Mutating a minibinder against ribosomal protein uL22c

The target is large ribosomal subunit protein uL22c from Cyanidioschyzon merolae.

Target sequence: MKYQAKYIRMSPTKVRRVVRLLDGMTYEKASQVVRFLPYRAATCVAKLLKSVNAQATQRVHFYVDQAPTLKRIRARAQSRAYPIKKRCCHITLEI

Starting binder: GLLREIRELIYLALPYAAPELSELDDEDRRMIEEFVRRFSGLSPAQLRRAAGIMGEMAIDVVEEVRRNPETGREIFRRKLREYYERAEREAAQ

Backbone model:
Amino acid sequence: MKYQAKYIRMSPTKVRRVVRLLDGMTYEKASQVVRFLPYRAATCVAKLLKSVNAQATQRVHFYVDQAPTLKRIRARAQSRAYPIKKRCCHITLEI
Amino acid sequence: GLLREIRELIYLALPYAAPELSELDDEDRRMIEEFVRRFSGLSPAQLRRAAGIMGEMAIDVVEEVRRNPETGREIFRRKLREYYERAEREAAQ
């Protein structure tokens, strides 16, 4: 069964660091460990874990895909506009 | 409480992060228990900060072991010591 958090405004690299630790753990263990990780990416993963109703012994697997990059143009008073890139990702939880 | 959860993080999460550590030896256990014992006097806020630092260690171990898997036990022991010293300095503030 798959659950997804799409268009998360966070780089895939940051999220992958968190999910590599959790991948293959039981649902109970992953939910326990993620609480101790002091990263914003860990908060996103924790919310995804909390949103599913899984049995404690089921194993979890994560996939992180790059989503379209958000581009913003910021005008500065003394210079021409230049783009600001915001990396985004999709997080898939497979149980 | 939190002290028990820190102990669980170290004993149960880290071997998953470094598969060559599926069996901890007596030296590994001695190191872990010494560090857990030294946290026993910390407040809940200090313990939460210490737990966060130990969580950072777990991720760092995963990344380094993946690059050098044959030295995973050495990496684990080095990182545990380094991050413990950081936690002792920073969490007790």

All structures and binding effects described here are computed estimates, and none has been tested in an experiment.

1. What does G52R do in the binder's third helix? Prediction: computed binding goes down relative to the template, the best design so far, which here is the starting binder. Glycine only grazes the target's F36 and P38. With a long, charged arginine in its place, the binder cannot be placed reliably on the target, so no new contacts explain the loss. The template stays.

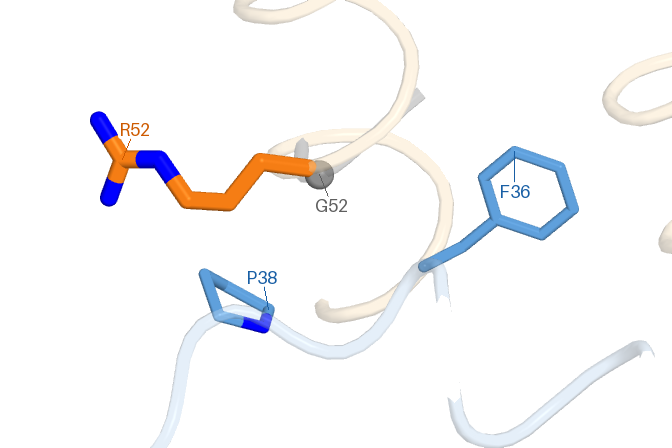
G52R laid onto the earlier design's pose near target F36 and P38, with the old side chain in gray, the new one in orange and target residues in blue. These views use one predicted model apiece and draw its polar contacts as dashes; some don't hold up in repeat predictions, and the text doesn't count them.

2. How does E5Q fare in the first helix? Prediction: the mutation is harmful, and it is dropped. Binder E5 forms a salt bridge with target R35 and rests against target F36. Glutamine has a similar shape but no charge. Losing that attraction may matter, although the mutant's position on the target is too uncertain to tell.

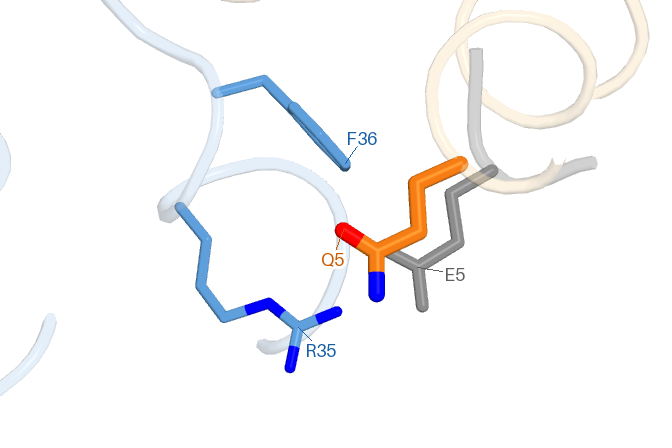
E5Q on the binder, with target R35 and F36.

3. What about E8N, one turn along that helix? Prediction: this mutant scores below the template and is set aside. The glutamate only brushes target K29 and Q32, and the shorter, neutral asparagine yields no dependable model of the complex. A negative charge near K29 could be useful even without close contact.

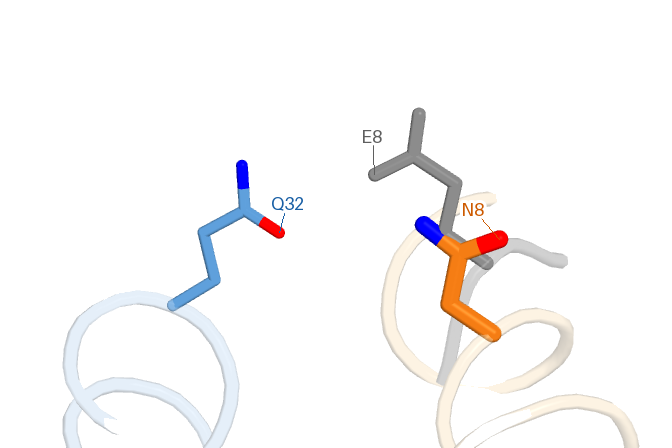
E8N shown with the target's Q32.

4. What happens with A17M, also in the first helix? Prediction: it is expected to destabilize the complex, so alanine stays. Binder A17 just reaches target L21. Methionine might seem a natural partner for a leucine, but the mutant has no well-defined placement. Crowding by the larger side chain is one possible reason.

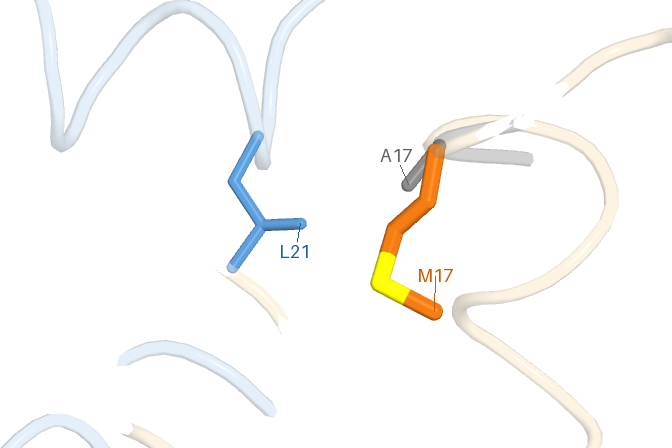
A17M beside the target's L21.

5. Does shortening an acidic side chain with E63D, in the third helix, matter? Prediction: computed binding goes up. Both glutamate and aspartate lie against target R17 and form a salt bridge with it. Elsewhere, binder L12 gains contact with target L21 and M25, while binder E5 loses its bridge to target R35 and binder L9 leaves target V33. The shorter acid may let the binder settle differently while preserving the charge pair. This mutant becomes the template.

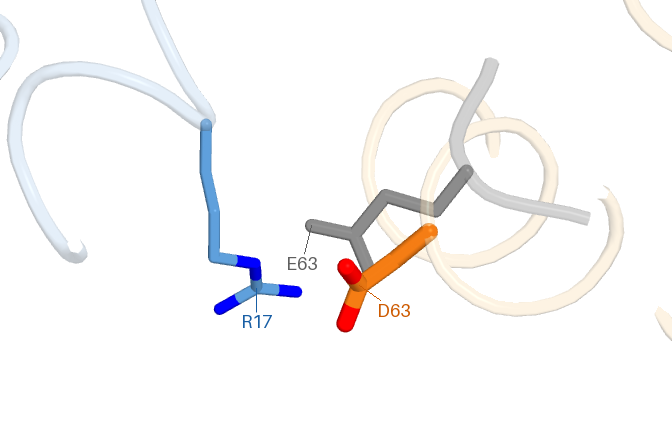
E63D with the target's R17.

6. What does E5Q do now that D63 is in place? Prediction: modeled binding is reduced, and the template keeps E5. Either side chain sits against target F36. This template already lacks the salt bridge to target R35, so breaking it cannot be the cause, and the contacts leave the loss unexplained.

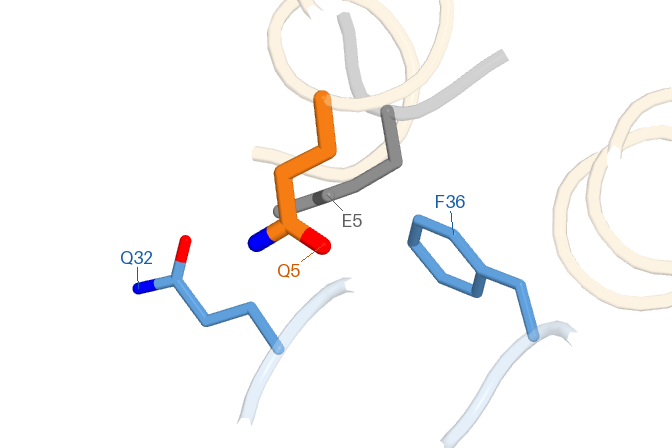
E5Q near target Q32 and F36.

7. How does D25S, in a binder loop, affect the complex? Prediction: it is harmful and is not kept. Binder D25 has no lasting contact with the target, yet the serine mutant cannot be positioned with confidence. Any effect is presumably indirect, perhaps through loop shape or overall charge.

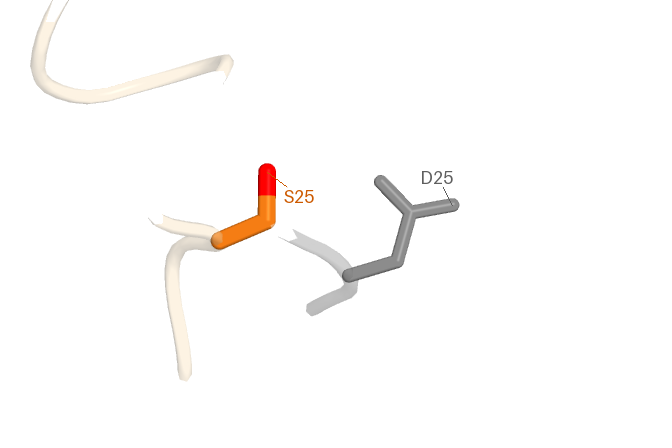
D25S, with no target residue close enough to be drawn.

8. What comes of removing a methyl group from the third helix with A51G? Prediction: the mutant scores above the template. Alanine presses on target F36, whereas glycine hardly reaches it. Binder I6 now meets F36, binder L9 returns to target V33, and binder D60 forms a salt bridge with target R17, though binder L12 loses target L21 and M25. The vacated space may let the aromatic ring fit better against the first helix. A51G is carried forward with E63D.

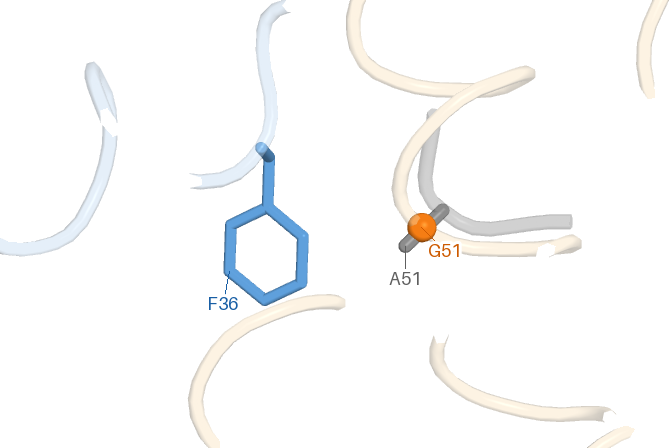
A51G next to the target's F36.

9. How does L9R+A58L, spanning the first and third helices, fare? Prediction: computed binding goes down sharply, and neither mutation is kept. In the template, binder L9 contacts target V33 and binder A58 contacts target L21, both nonpolar pairings. The mutant has no trustworthy bound arrangement. A charge beside valine or extra bulk against leucine could each be responsible, and this pair cannot separate them.

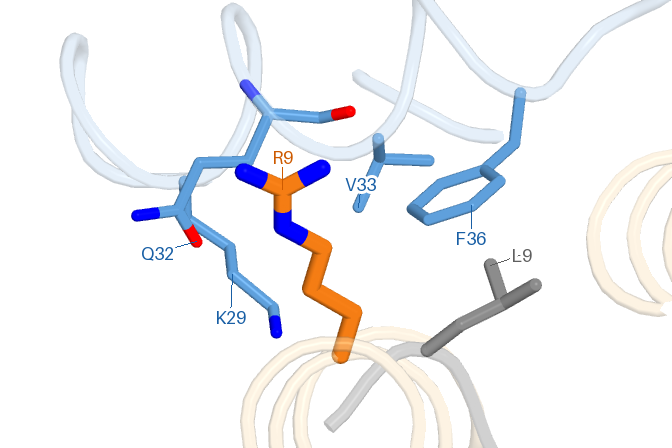
L9R, with the mutant laid onto the earlier design's pose, near target K29, Q32, V33 and F36.

10. What does G52R do on the template carrying A51G+E63D? Prediction: modeled binding is essentially unchanged. Glycine skims target F36 and P38, while arginine leans on P38. The nonpolar stem of an arginine can suit a proline ring, but the added contact brings no clear benefit, and the template keeps glycine.

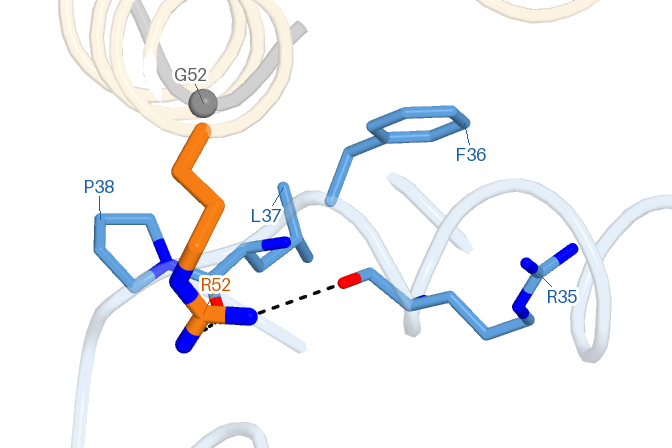
G52R with target R35, F36, L37 and P38.

11. What is the effect of E5Q+L12S in the first helix? Prediction: the pair is helpful and joins the template. Binder Q5 keeps the contact with target F36. Binder L12 lies against target K29, whereas the small serine only grazes target L21, M25 and K29. Binder Y16 gains a hydrogen bond to the backbone of target R20 and contact with L21, while binder L9 loses target V33. Since E5Q alone scores below earlier templates, the serine may be what lets this helix reseat, but L12S is not tested alone.

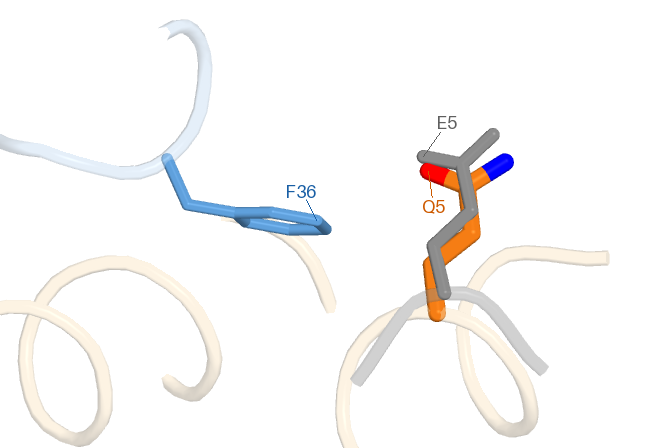
E5Q, one mutation of the pair, with target F36.

12. What about the adjacent first-helix mutations E8L+L9I? Prediction: this mutant scores far below the template and is discarded. Binder E8 lightly touches target Q32, and binder L9 now rests on target F36. The mutant's placement is unresolved. Removing an acid near a basic target may hurt, as may isoleucine's branching close to the helix backbone, but neither can be singled out.

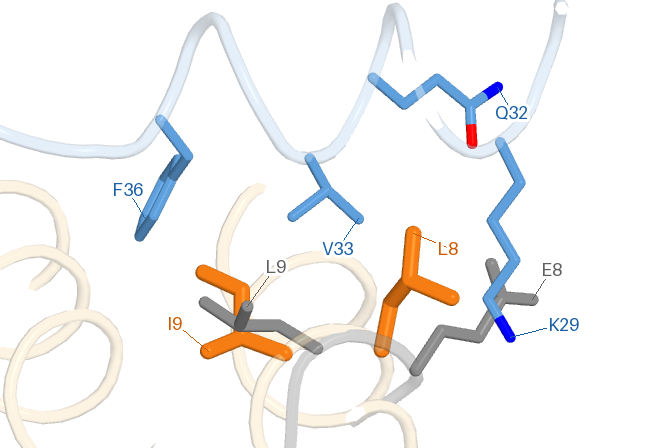
E8L+L9I with target K29, Q32, V33 and F36.

13. Does swapping isomers with I59L, in the third helix, make a difference? Prediction: computed binding goes down, so isoleucine stays. Both side chains nestle among target R17, L21, L37 and Y39, and in the mutant binder L9 even regains target V33. The contacts do not explain the drop, although isoleucine's shape may fit this largely nonpolar patch more closely.

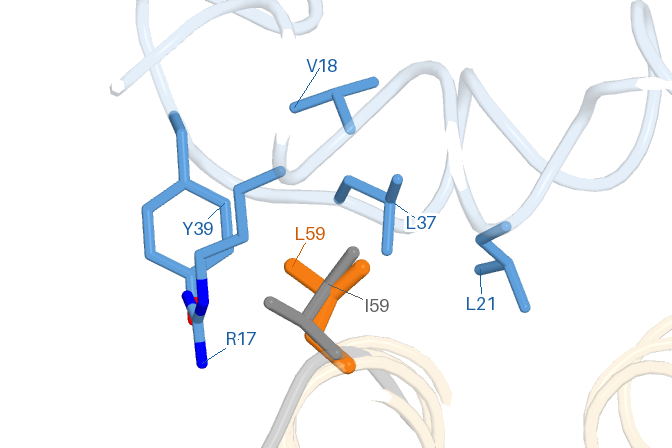
I59L among target R17, V18, L21, L37 and Y39.

14. How does Y16K fare in the first helix? Prediction: it is expected to stabilize the complex. Tyrosine touches target L21 and hydrogen bonds to the backbone of target R20. Lysine keeps both interactions and adds hydrogen bonds to the backbone of target L21 and D23, while binder D63 loses its packing against target R17. Lysine's flexible chain ends in an ammonium group that can serve neighboring carbonyl oxygens, a plausible source of the gain. Y16K enters the template.

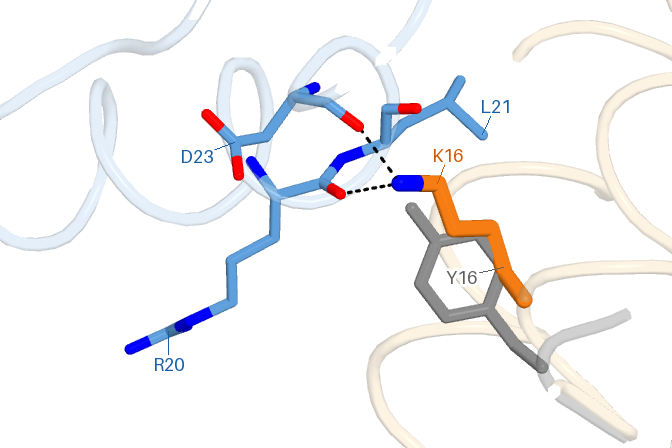
Y16K with target R20, L21 and D23.

15. What does G51A+R66A do in the third helix? Prediction: modeled binding is reduced, and the template stands. Binder R66 lies against target R20, bringing like charges together. Alanine keeps that contact without the repulsion, and binder D63 gains a salt bridge to R20. Meanwhile, binder A51 meets target F36 and binder I6 loses it. The change around F36 may outweigh any electrostatic relief, though the effect of R66A alone is unknown.

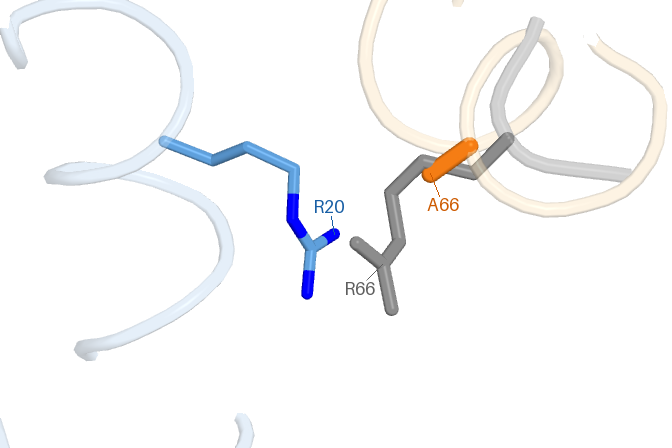
R66A, one mutation of the pair, beside target R20.

16. What follows from S12L+K16R in the first helix? Prediction: the combination is harmful and is left behind. Leucine makes fuller contact with target L21 and M25 than serine does. Arginine still touches L21 and bonds to the backbone of target L21 and D23, but loses the bond to target R20. Binder E56 gains contact with target Y39, and binder D63 gains packing with target R17 and a salt bridge to R20. These additions evidently do not compensate, perhaps because the smaller pair fits the target backbone better.

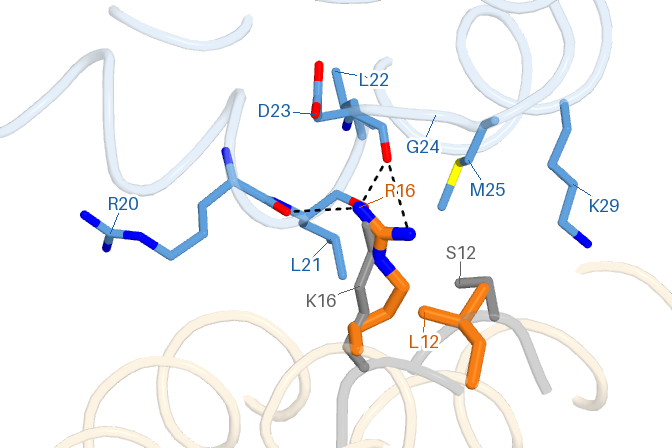
S12L+K16R with target residues R20 through M25, and K29.

17. How does G52R behave on the template that now includes E5Q+L12S+Y16K? Prediction: computed binding goes down steeply, and glycine stays. Arginine, like glycine, makes only glancing contact with target F36 and P38. Binder D63 gains packing against target R17, but binder I59 loses target L21, which suggests a disturbance of the nonpolar center. The cost of this mutation depends on the sequence around it.

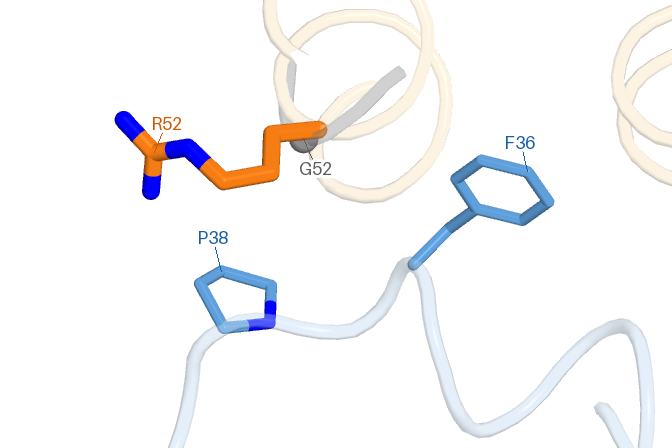
G52R near target F36 and P38.

18. What does G51A do by itself? Prediction: the mutant scores below the template and is not adopted. Alanine again contacts target F36 while binder I6 loses it. Binder K16 also loses its hydrogen bond to the backbone of target R20, although binder L9 gains target L21. Together with mutants 8 and 15, this suggests that a methyl group here keeps F36 away from I6.

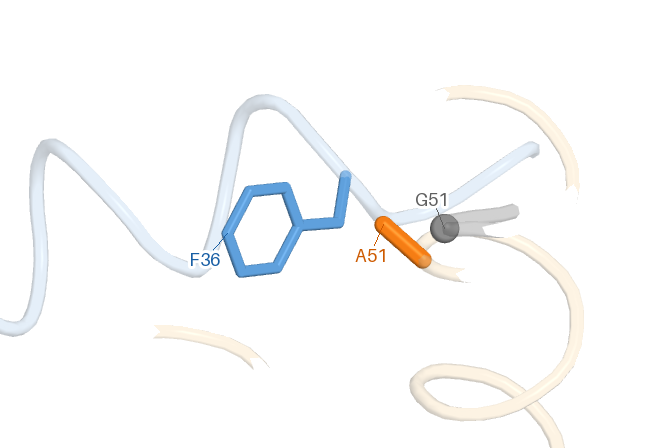
G51A beside the target's F36.

19. What happens with D63P in the third helix? Prediction: it is expected to destabilize the complex severely, so aspartate stays. Binder D63 forms a salt bridge with target R17, and the proline mutant gives no reliable bound structure. Proline removes both the charge and a backbone hydrogen bond donor that the helix uses, and either loss could contribute.

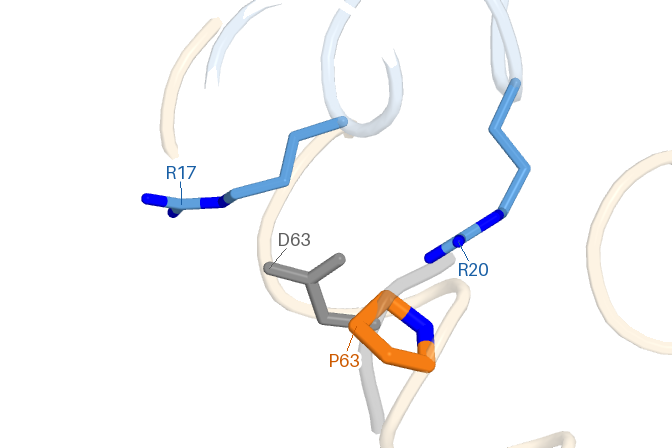
D63P with target R17 and R20.

The best design overall is mutant 14, which carries E5Q+L12S+Y16K+A51G+E63D. Its predicted binding is greatly improved over the start, and its interface is modeled with confidence.

Final binder: GLLRQIRELIYSALPKAAPELSELDDEDRRMIEEFVRRFSGLSPAQLRRAGGIMGEMAIDVVDEVRRNPETGREIFRRKLREYYERAEREAAQ

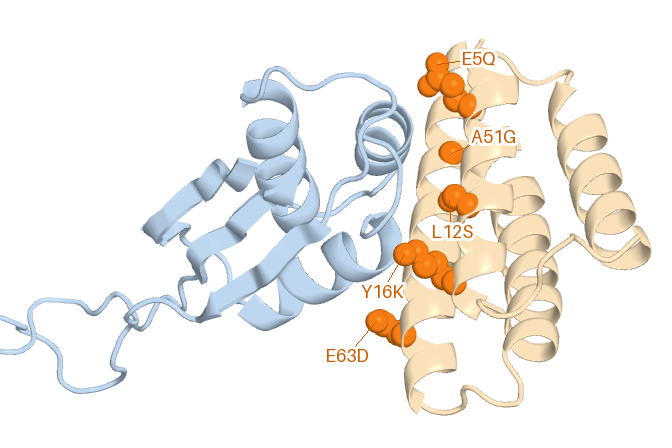
The final complex, with the target in pale blue, the binder in pale orange and side chains that differ from the start as orange spheres.

The predictions favor a binder that covers the target's nonpolar surface with two helices. On the third helix, binder I59 sits among target R17, L21, L37 and Y39, with isoleucine preferred to leucine. Binder A58 and V62 also cover target L21, and binder E56 rests on target P38. On the first helix, binder L2, Q5, I6 and L9 gather around target F36, an arrangement that glycine at binder position 51 appears to help.

Around this center, the models favor well-placed polar groups: lysine at binder position 16 for the backbone of target R20, L21 and D23, aspartate at 63 for target R17, and glutamate at 8, which forms a salt bridge with target K29 in the final complex. A small serine at binder position 12 is also favored, though only on the evidence of paired mutations.

The predictions argue against alanine at binder position 51, proline at 63, methionine at 17, asparagine at 8 and serine at 25, and strongly against L9R+A58L and E8L+L9I. Arginine at 52 is harmless at best. Added bulk and added contacts are poor guides on this target, where several of the computed gains come with smaller side chains that seem to let other binder residues fit more closely.